User: The target is a bacterial DUF4442 domain-containing protein: MKPINRLGRMVRLCKKLPQAWQSAALSKLFNGAVKFAGTAGIRIHQADYHQAEMRLGNKKRVQNHIKGVHAAATALLGESVTGLVFGLNVPDDKLPLLKAMDVNYVRRAQGSLKAVASLSEEQIVQIRSAEKGEVEVAVVITDEAGEEPVQARYLWAWVPKKR

The starting binder is a nanobody: QVQLVESGGGLVQPGGSLRLSCAASGFTFSNSVMTWVRQAPGKGPEWIAVILPGGATVRTDSTKGRFTISRDNAKNTLYLQMTSLKPEDTALYYCAKRDGGDFRNRLKYRGPGTQVTVSS

Structure prediction before any mutation:
């Protein structure tokens, strides 16, 4: 993985570790920078320029009153995974910002959650080359029953840093 | 005017293989989340696999890794490679375009389906 920004250089360093340690190292890196994700116990399974996968355990700290993953933690999982794959493509002279999210809870989640986000090559070229813009980052969130309990959309933007 | 047309179904013996195809038109295929869903007689719809624009895939555990979703963006075509087929895989298989709309109508943008029958 050839990095184009500071986040990418740090991810590359994590990937130089033995494969068995990479998920833990990536998770520590992300959760150190994004404290709310760390509080929720979000774990990075994989990340590169085209895709990222994260997991969120159904632990007491993120449970609702009926012992399922809290709706807000589910939304955070989607923001985190889309933000990671998006952020890996944003040049260092641009500021990444979540512009909007739309989260629809369509069934009760069963157990822990897995989220996969990706960008198309066309979107990656746009992010890396345009002065500013916005993209919807595709995400799929599934539970232990193998169902999609949440349908969500995340709109990410990049703008020039102030100087 | 989303159009999705499945093909490649048929009768196959247990242990056999099939490759389903789905021809897509009327939308930007390469930017779309695409899915395969099946419906067996007397059962509700069961999602099988999803493929995201960047090529990442998510698949149901129920098929135990025997089915692989893929896409060819140059040909606007979605595929499902099925192997080690079993009688319980007998179903009508649908290709669908993901829409972030109504949960109850997840199959709003789908084709008519292609029948797969696994029988000795």
């Amino acid at each position: 993985m050839k990095p184009i920004n500071r986040l990418g250089r740090m991810v590359r360093l994590c990937k130089k570790l033995p494969q068995a340690w990479q998920s833990a190292a990536l998770s520590k890196l992300f959760n150190g920078a994004v404290k709310f994700a760390g509080t929720a116990g979000i774990r990075i399974h994989q990340a590169d320029y085209h895709q990222a996968e994260m997991r969120l355990g159904n632990k007491k700290r993120v449970q609702n009153h009926i012992k399922g993953v809290h709706a807000a933690a589910t939304a955070l999982l989607g923001e985190s995974v889309t933000g990671l794959v998006f952020g890996l493509n944003v040049p260092d002279d641009k500021l990444p910002l979540l512009k909007a999210m739309d989260v629809n809870y369509v069934r009760r989640a069963q157990g822990s959650l897995k989220a996969v986000a990706s960008l198309s090559e066309e979107q990656i070229v746009q992010i890396r080359s345009a002065e500013k813009g916005e993209v919807e980052v595709a995400v799929v969130i599934t539970d232990e029953a193998g169902e999609e309990p949440v349908q969500a959309r995340y709109l990410w933007a990049w703008v020039p840093k102030k100087r | 005017q989303v159009q999705l047309v499945e093909s490649g179904g048929g009768l196959v013996q247990p242990g056999g293989s099939l490759r389903l195809s789905c021809a897509a038109s009327g939308f930007t295929f390469s930017n779309s989340v695409m899915t395969w869903v099946r419906q067996a007689p007397g059962k509700g719809p069961e999602w099988i696999a999803v493929i995201l624009p960047g090529g990442a895939t998510v698949r149901t555990d129920s098929t135990k890794g025997r089915f692989t979703i893929s896409r060819d963006n140059a040909k606007n075509t979605l595929y499902l490679q099925m192997t080690s087929l079993k009688p319980e895989d007998t179903a009508l298989y649908y290709c669908a375009k993901r829409d972030g709309g109504d949960f109850r109508n997840r199959l709003k943008y789908r084709g008519p389906g292609t029948q797969v029958t696994v029988s000795s």

Where do they meet?

Expert: Mostly along the target's strands. With each chain numbered sequentially, binder L52 in CDR2 lies against target V116, A117, S118, A138 and V140, a largely nonpolar patch, with binder V50, P53 and V58 packed nearby. In CDR1, N31 hydrogen-bonds to target S120, and in CDR3, R98 and R106 form salt bridges with target E148. All structures here, and all verdicts on whether a swap strengthens, weakens or maintains binding, are computed rather than measured.

User: Each design is made from the best so far, the incumbent. What does G100T+R106Y do to the starting one?

Expert: Binder G100 grazes target R153, while R106 holds target E148 through its salt bridge and a hydrogen bond to the backbone. The pair is predicted to be harmless, but only an improvement is carried forward, so the incumbent stays. T100 makes a backbone hydrogen bond to target R153, and Y106 just brushes target Q151. The new bond may offset the lost ones.

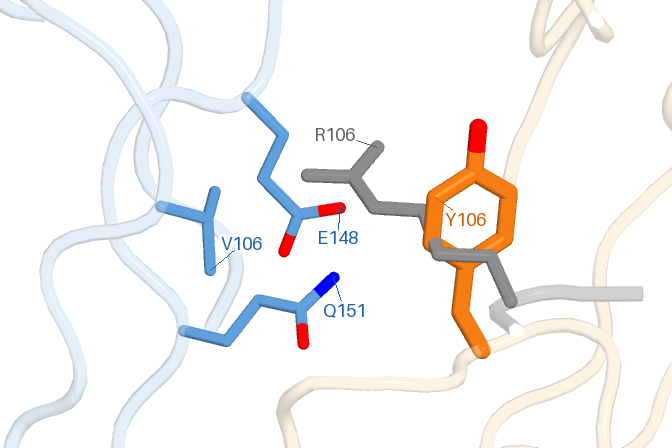
R106Y near target V106, E148 and Q151, with the old side chain gray, the new one orange and target residues blue. In every panel, a dashed line is a polar contact in that particular model; the text counts only contacts that most of the models share.

User: What about P53L+G101A?

Expert: Binder P53 rests on target S120 and A138, and G101 has no steady partner. This design is predicted to bind more weakly. It cannot be placed on the target with confidence, so its contacts are unknown. Proline may hold CDR2 in shape, or CDR3 may need glycine's flexibility, but the two effects cannot be separated.

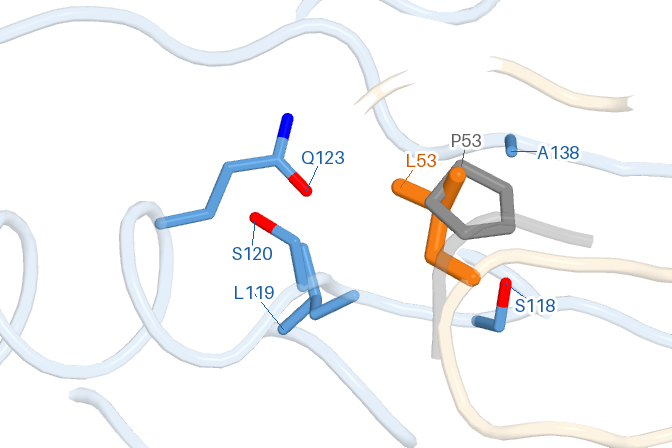
P53L beside target S118, L119, S120, Q123 and A138.

User: And L52Y?

Expert: Binder L52 covers the patch around target V116, A138 and V140. Tyrosine there is predicted to be very harmful, and no reliable binding arrangement emerges. Its broad, rigid ring probably does not fit the space that leucine fills.

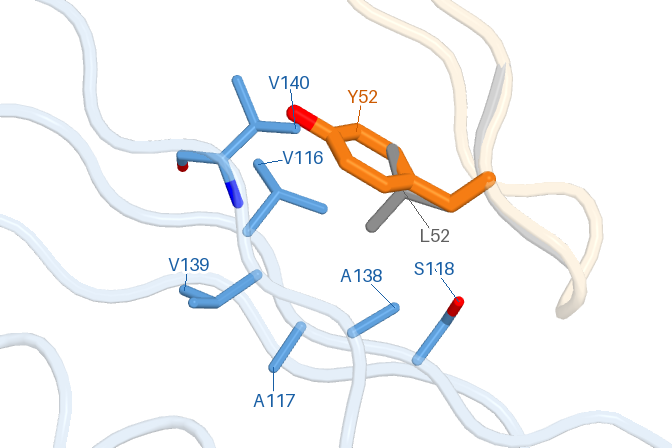
L52Y laid onto the earlier pose, with target V116, S118, A138 and V140.

User: How does L52R+G101K fare?

Expert: It replaces the same leucine on that patch, plus the unengaged binder G101. The result is a far poorer predicted binder, with no trustworthy placement. Burying arginine's charge against the target's valines would plausibly be costly, although the lysine may contribute too.

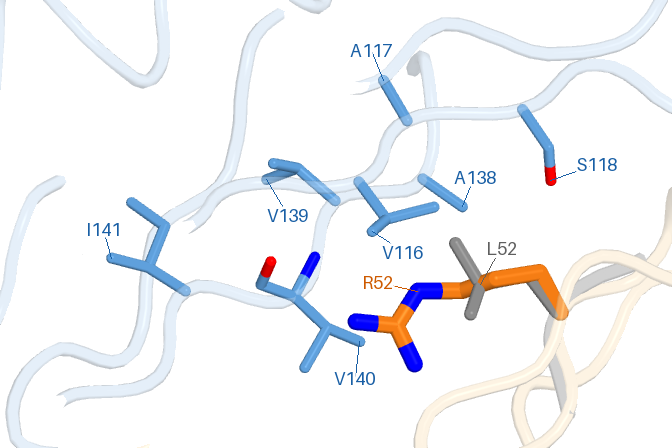
L52R laid onto the earlier pose, with target V116, A138, V140 and I141.

User: What happens with S30R, in CDR1?

Expert: Binder S30 only skims target S120. The design is predicted to bind about as tightly as the incumbent. R30 forms a salt bridge with target E122, on a helix. Such pairs often gain little when water can solvate both charges, which may be the case here.

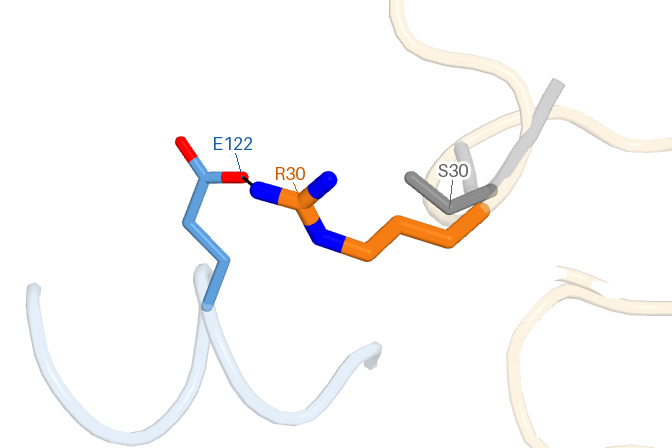
S30R with target E122.

User: What does L52V do?

Expert: Binder L52 spans from target V116 and S118 across to A138 and V140. Shortening it to valine is predicted to be harmful, and leaves the binder's position uncertain. Valine is still nonpolar, but it branches close to the backbone and may not reach across the patch.

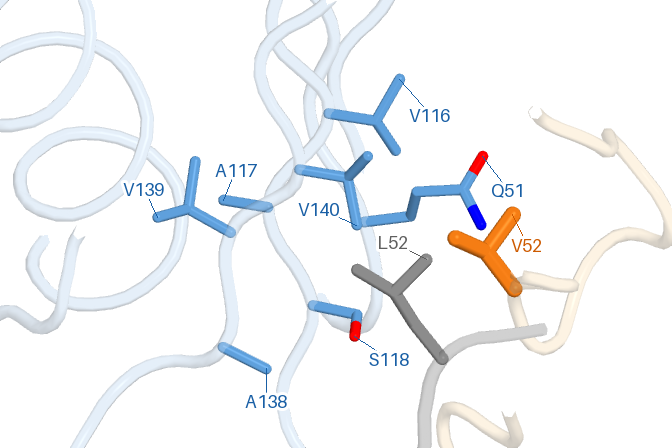
L52V among target Q51, V116, S118, A138 and V140.

User: And L52M?

Expert: The leucine's packing on target V116, A117, S118, A138 and V140 is again at stake. This swap is predicted to be harmless, though no gain. M52 loses target V116, keeps the others and adds V139. A flexible, nonpolar chain of roughly leucine's size seems able to settle onto the same surface.

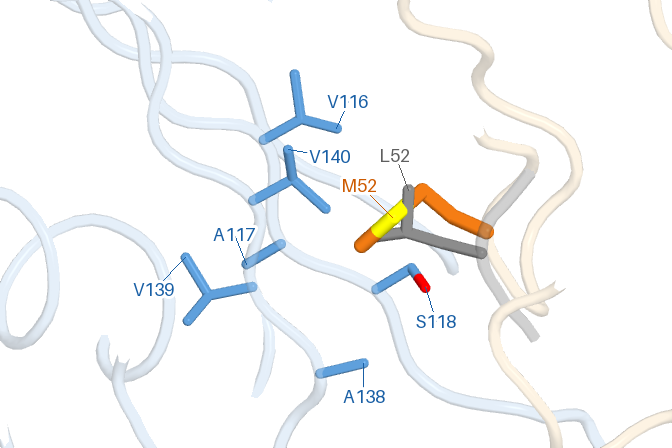
L52M with target V116, A117, S118, A138, V139 and V140.

User: What about D99Q+G100T?

Expert: Binder D99 lightly touches target Q151, as G100 does target R153. Predicted binding is essentially unchanged, so the starting design remains the incumbent. Q99 has no lasting contact, while T100 lies against target R153 and hydrogen-bonds to it. These contacts do not explain the lack of a gain.

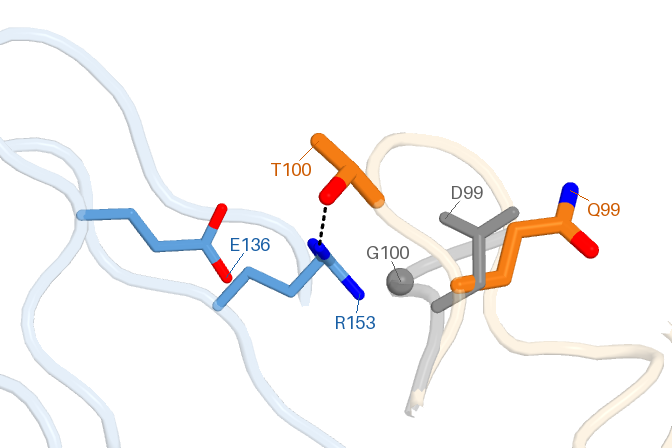
G100T and D99Q near target E136 and R153, with the old binder laid onto the new pose.

User: How does S30T+L52A come out?

Expert: Binder S30 grazes target S120, and L52 fills the nonpolar patch. The design is predicted to bind much more weakly, and has no dependable pose. Alanine removes most of leucine's packing surface, making it the likelier cause given the valine result, but S30T is not tested alone.

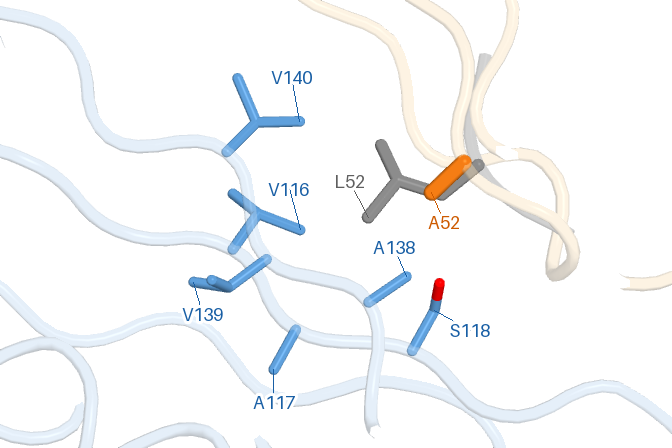
L52A facing target V116, S118, A138 and V140.

User: What does V33I+A56Y do?

Expert: Binder V33 just reaches target A138, while A56 sits against target Q51 and makes a backbone hydrogen bond to it. The pair is predicted to be helpful and becomes the incumbent. I33 brushes target A138, V139 and V140. Y56 rests on target V116 and hydrogen-bonds to K114, a spot that plausibly suits a nonpolar ring with a polar tip.

Elsewhere, binder N31 gains packing with target Q123, binder F103 meets target A100, and binder D102 makes a backbone hydrogen bond to target R153. Neither swap can take sole credit.

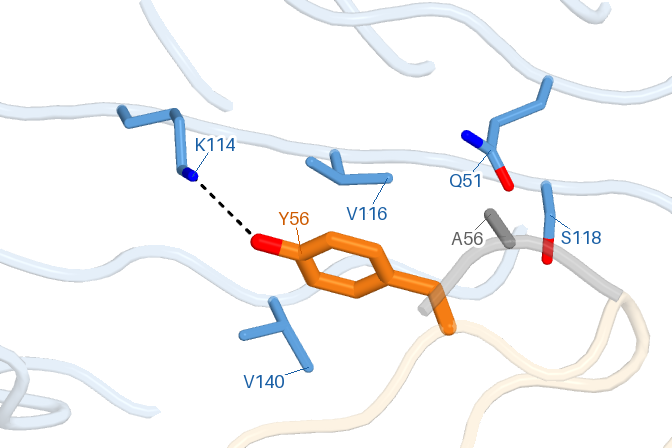
A56Y among target Q51, K114, V116, S118 and V140.

User: From that incumbent, what about Y56L+R98Q?

Expert: Binder Y56 engages target K114 and V116, and R98 has a salt bridge with target E148 and a backbone hydrogen bond to target R153. Replacing both is predicted to be very harmful. No credible complex emerges. Leucine lacks the hydroxyl and glutamine lacks the charge, so either loss, or both, could be responsible.

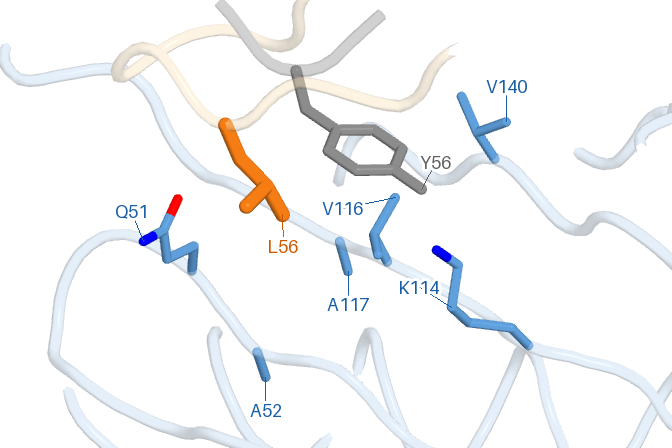
Y56L near target Q51, K114, V116 and V140.

User: And L52F+G100T?

Expert: In this incumbent, binder L52 contacts target V116, S118, A138 and V140, and G100 makes backbone hydrogen bonds to target E136 and R153. The design is a much poorer predicted binder whose placement is unresolved. Earlier designs tolerate T100 and tyrosine fares badly at 52, so the aromatic ring is the more probable cause.

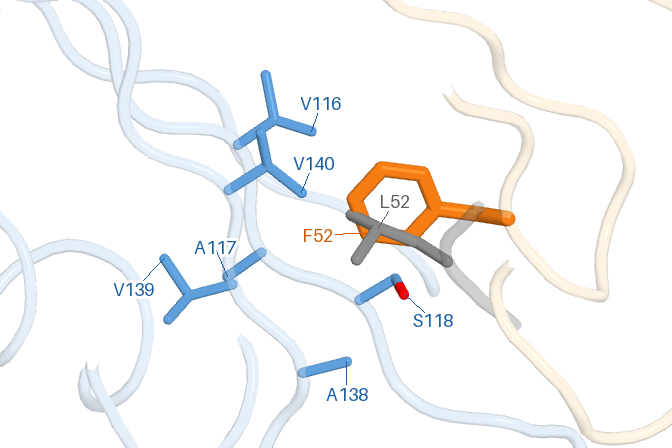
L52F beside target V116, S118, A138 and V140.

User: How about T28N+R106Y?

Expert: Binder T28 skims target E122, while R106 now forms a salt bridge with target D102 and leans on target N104. Together the swaps are predicted to be harmless, and the incumbent stands. N28 hydrogen-bonds to target E122 and Y106 lies against target Q151. However, binder G100 and D102 lose their backbone bonds to target R153, and binder F103 leaves target A100. Gains and losses may cancel.

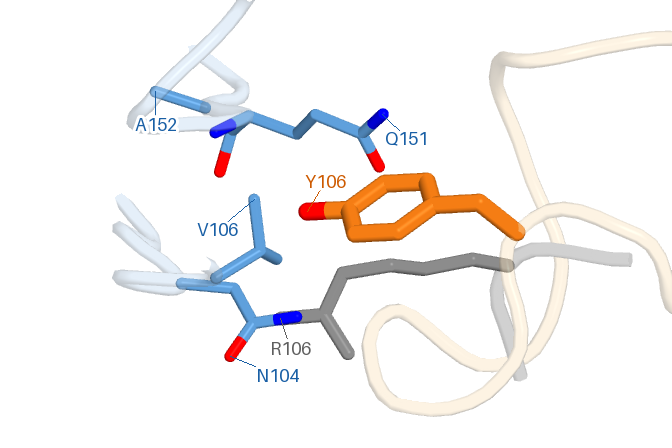
R106Y near target N104, V106, Q151 and A152, with the old binder laid onto the new pose.

User: What does G100T do on its own?

Expert: Binder G100 reaches target E136 and R153 through backbone hydrogen bonds. With threonine, the design is predicted to bind more tightly, and it takes over as incumbent. T100 packs against target R153, perhaps using the nonpolar stretch of the arginine as glycine cannot.

Some contacts go: binder V50 with target V140, binder L52 with target S118, and binder D102 with target R153. In earlier designs, the accompanying swaps or the different background may have masked the benefit.

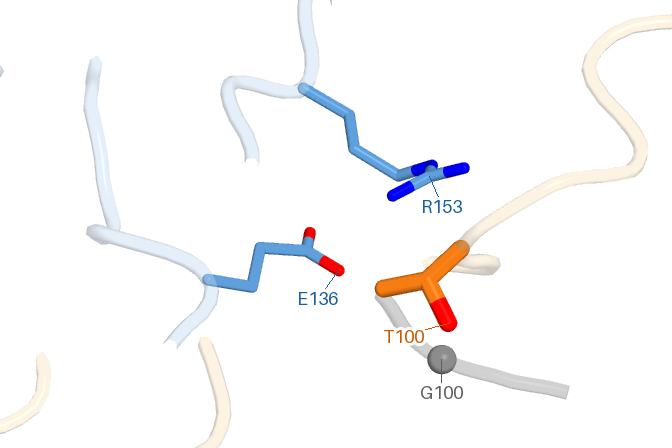
G100T with target E136 and R153, the old binder laid onto the new pose.

User: With T100 in place, what about I33P+P53L?

Expert: Binder I33 and P53 both rest on target A138. This combination is predicted to be severely harmful and yields no reliable structure of the complex. Adding one proline and removing another could distort both loops. P53L also appears in an earlier weakened design, but again without being isolated.

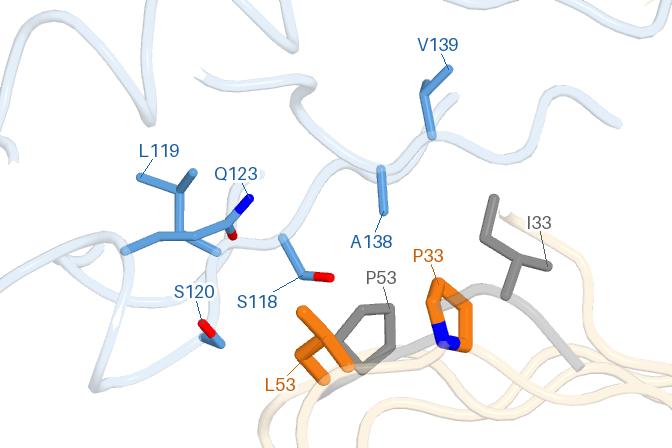
P53L and I33P near target S118, S120, Q123, A138 and V139.

User: And T100G+R106Y?

Expert: Binder T100 lies against target R153, and binder R106 now touches target V106. The design is a poorer predicted binder and is set aside. G100 only grazes target E136 and R153, although Y106 meets target Q151 and binder V58 gains packing with target V140. Losing threonine is the likely reason, since it helps alone and the earlier designs with R106Y hold level.

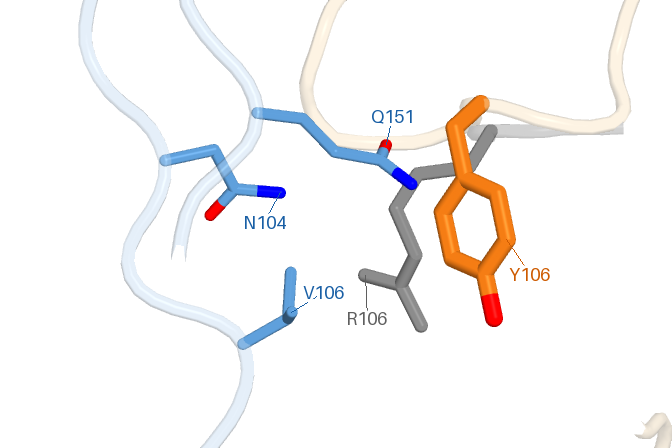
R106Y beside target N104, V106 and Q151.

User: What happens with N31M?

Expert: Binder N31 hydrogen-bonds to target S120 and sits against target Q123. The methionine version is predicted to bind far more weakly. M31 keeps the Q123 contact but loses the hydrogen bond. Other packing shifts as well: binder L52, Y56 and R106 pick up target S118, Q51 and Q151 respectively, while binder R98 leaves target Q151 and binder T100 leaves target R153. The small amide probably helps position the binder in a way that extra packing cannot replace.

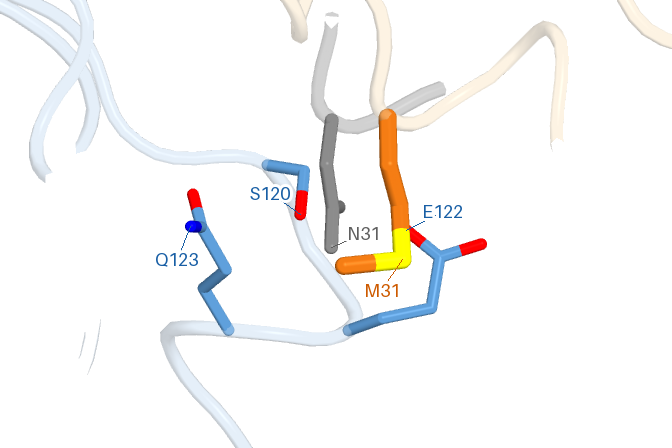
N31M with target S120, E122 and Q123.

User: How does G54S+G101R fare?

Expert: Both binder glycines make only faint contact, G54 with target S118 and G101 with target R153. The pair is predicted to be helpful and becomes the incumbent. S54 nestles against target Q51, hydrogen-bonds to it and makes a backbone hydrogen bond to target S118. R101 sits near target R153, a meeting of like charges that does not explain a gain.

Binder T100 also gains a hydrogen bond to target E136, binder L52 regains target S118, and binder F103 replaces R98 against target Q151. Serine's polar contacts offer the simpler explanation, but neither swap is tested alone.

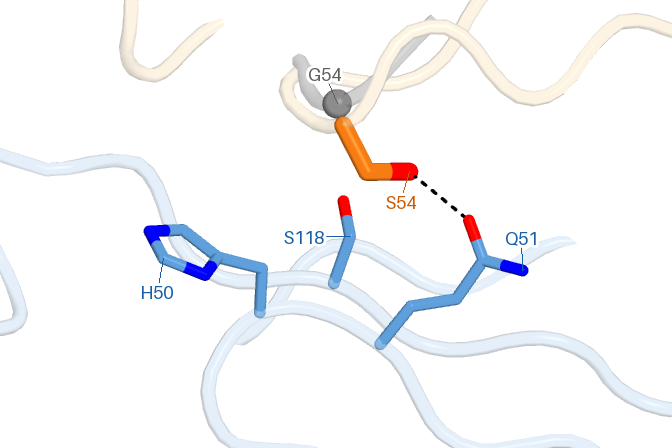
G54S near target H50, Q51 and S118.

User: Which design is best overall?

Expert: The one carrying V33I+G54S+A56Y+G100T+G101R. It is a far better predicted binder than the start, with a confidently modelled interface. Its sequence is: QVQLVESGGGLVQPGGSLRLSCAASGFTFSNSIMTWVRQAPGKGPEWIAVILPSGYTVRTDSTKGRFTISRDNAKNTLYLQMTSLKPEDTALYYCAKRDTRDFRNRLKYRGPGTQVTVSS

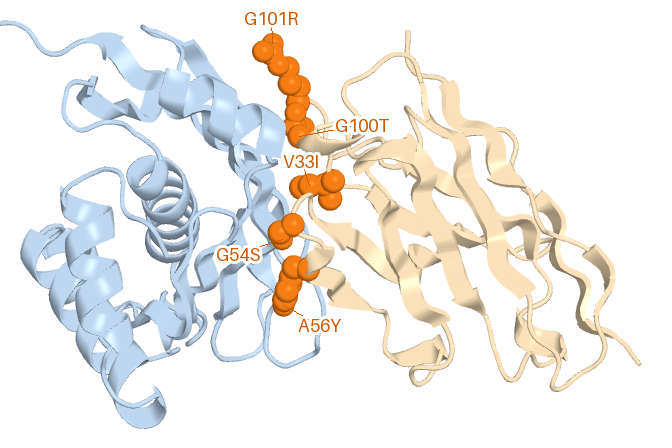
The whole final complex, with the target pale blue, the binder pale orange and side chains that differ from the start as orange spheres.

User: What does this target want from a binder?

Expert: The predictions favor a medium-sized, nonaromatic, nonpolar side chain at binder position 52, leucine or methionine, over the patch around target V116 and V140. They also favor asparagine at 31, bonded to target S120, and threonine at 100, against target E136 and R153. Single swaps support all three.

Paired swaps give less direct support for tyrosine at 56 by target K114 and V116, serine at 54 by target Q51, isoleucine at 33 and proline at 53 on target A138, and arginine at 98 opposite target E148. In the final model, binder W47 also engages target E147, and binder F103 lies on target N104, Q151 and A152, though neither is varied. Binder positions 28, 30 and 106 appear more forgiving, and the value of R101 is unclear.

The predictions argue against aromatic, short or probably charged side chains at 52, and against trading the amide at 31 for methionine. They also advise caution about adding proline at 33, removing it at 53, or giving up Y56 and R98 together.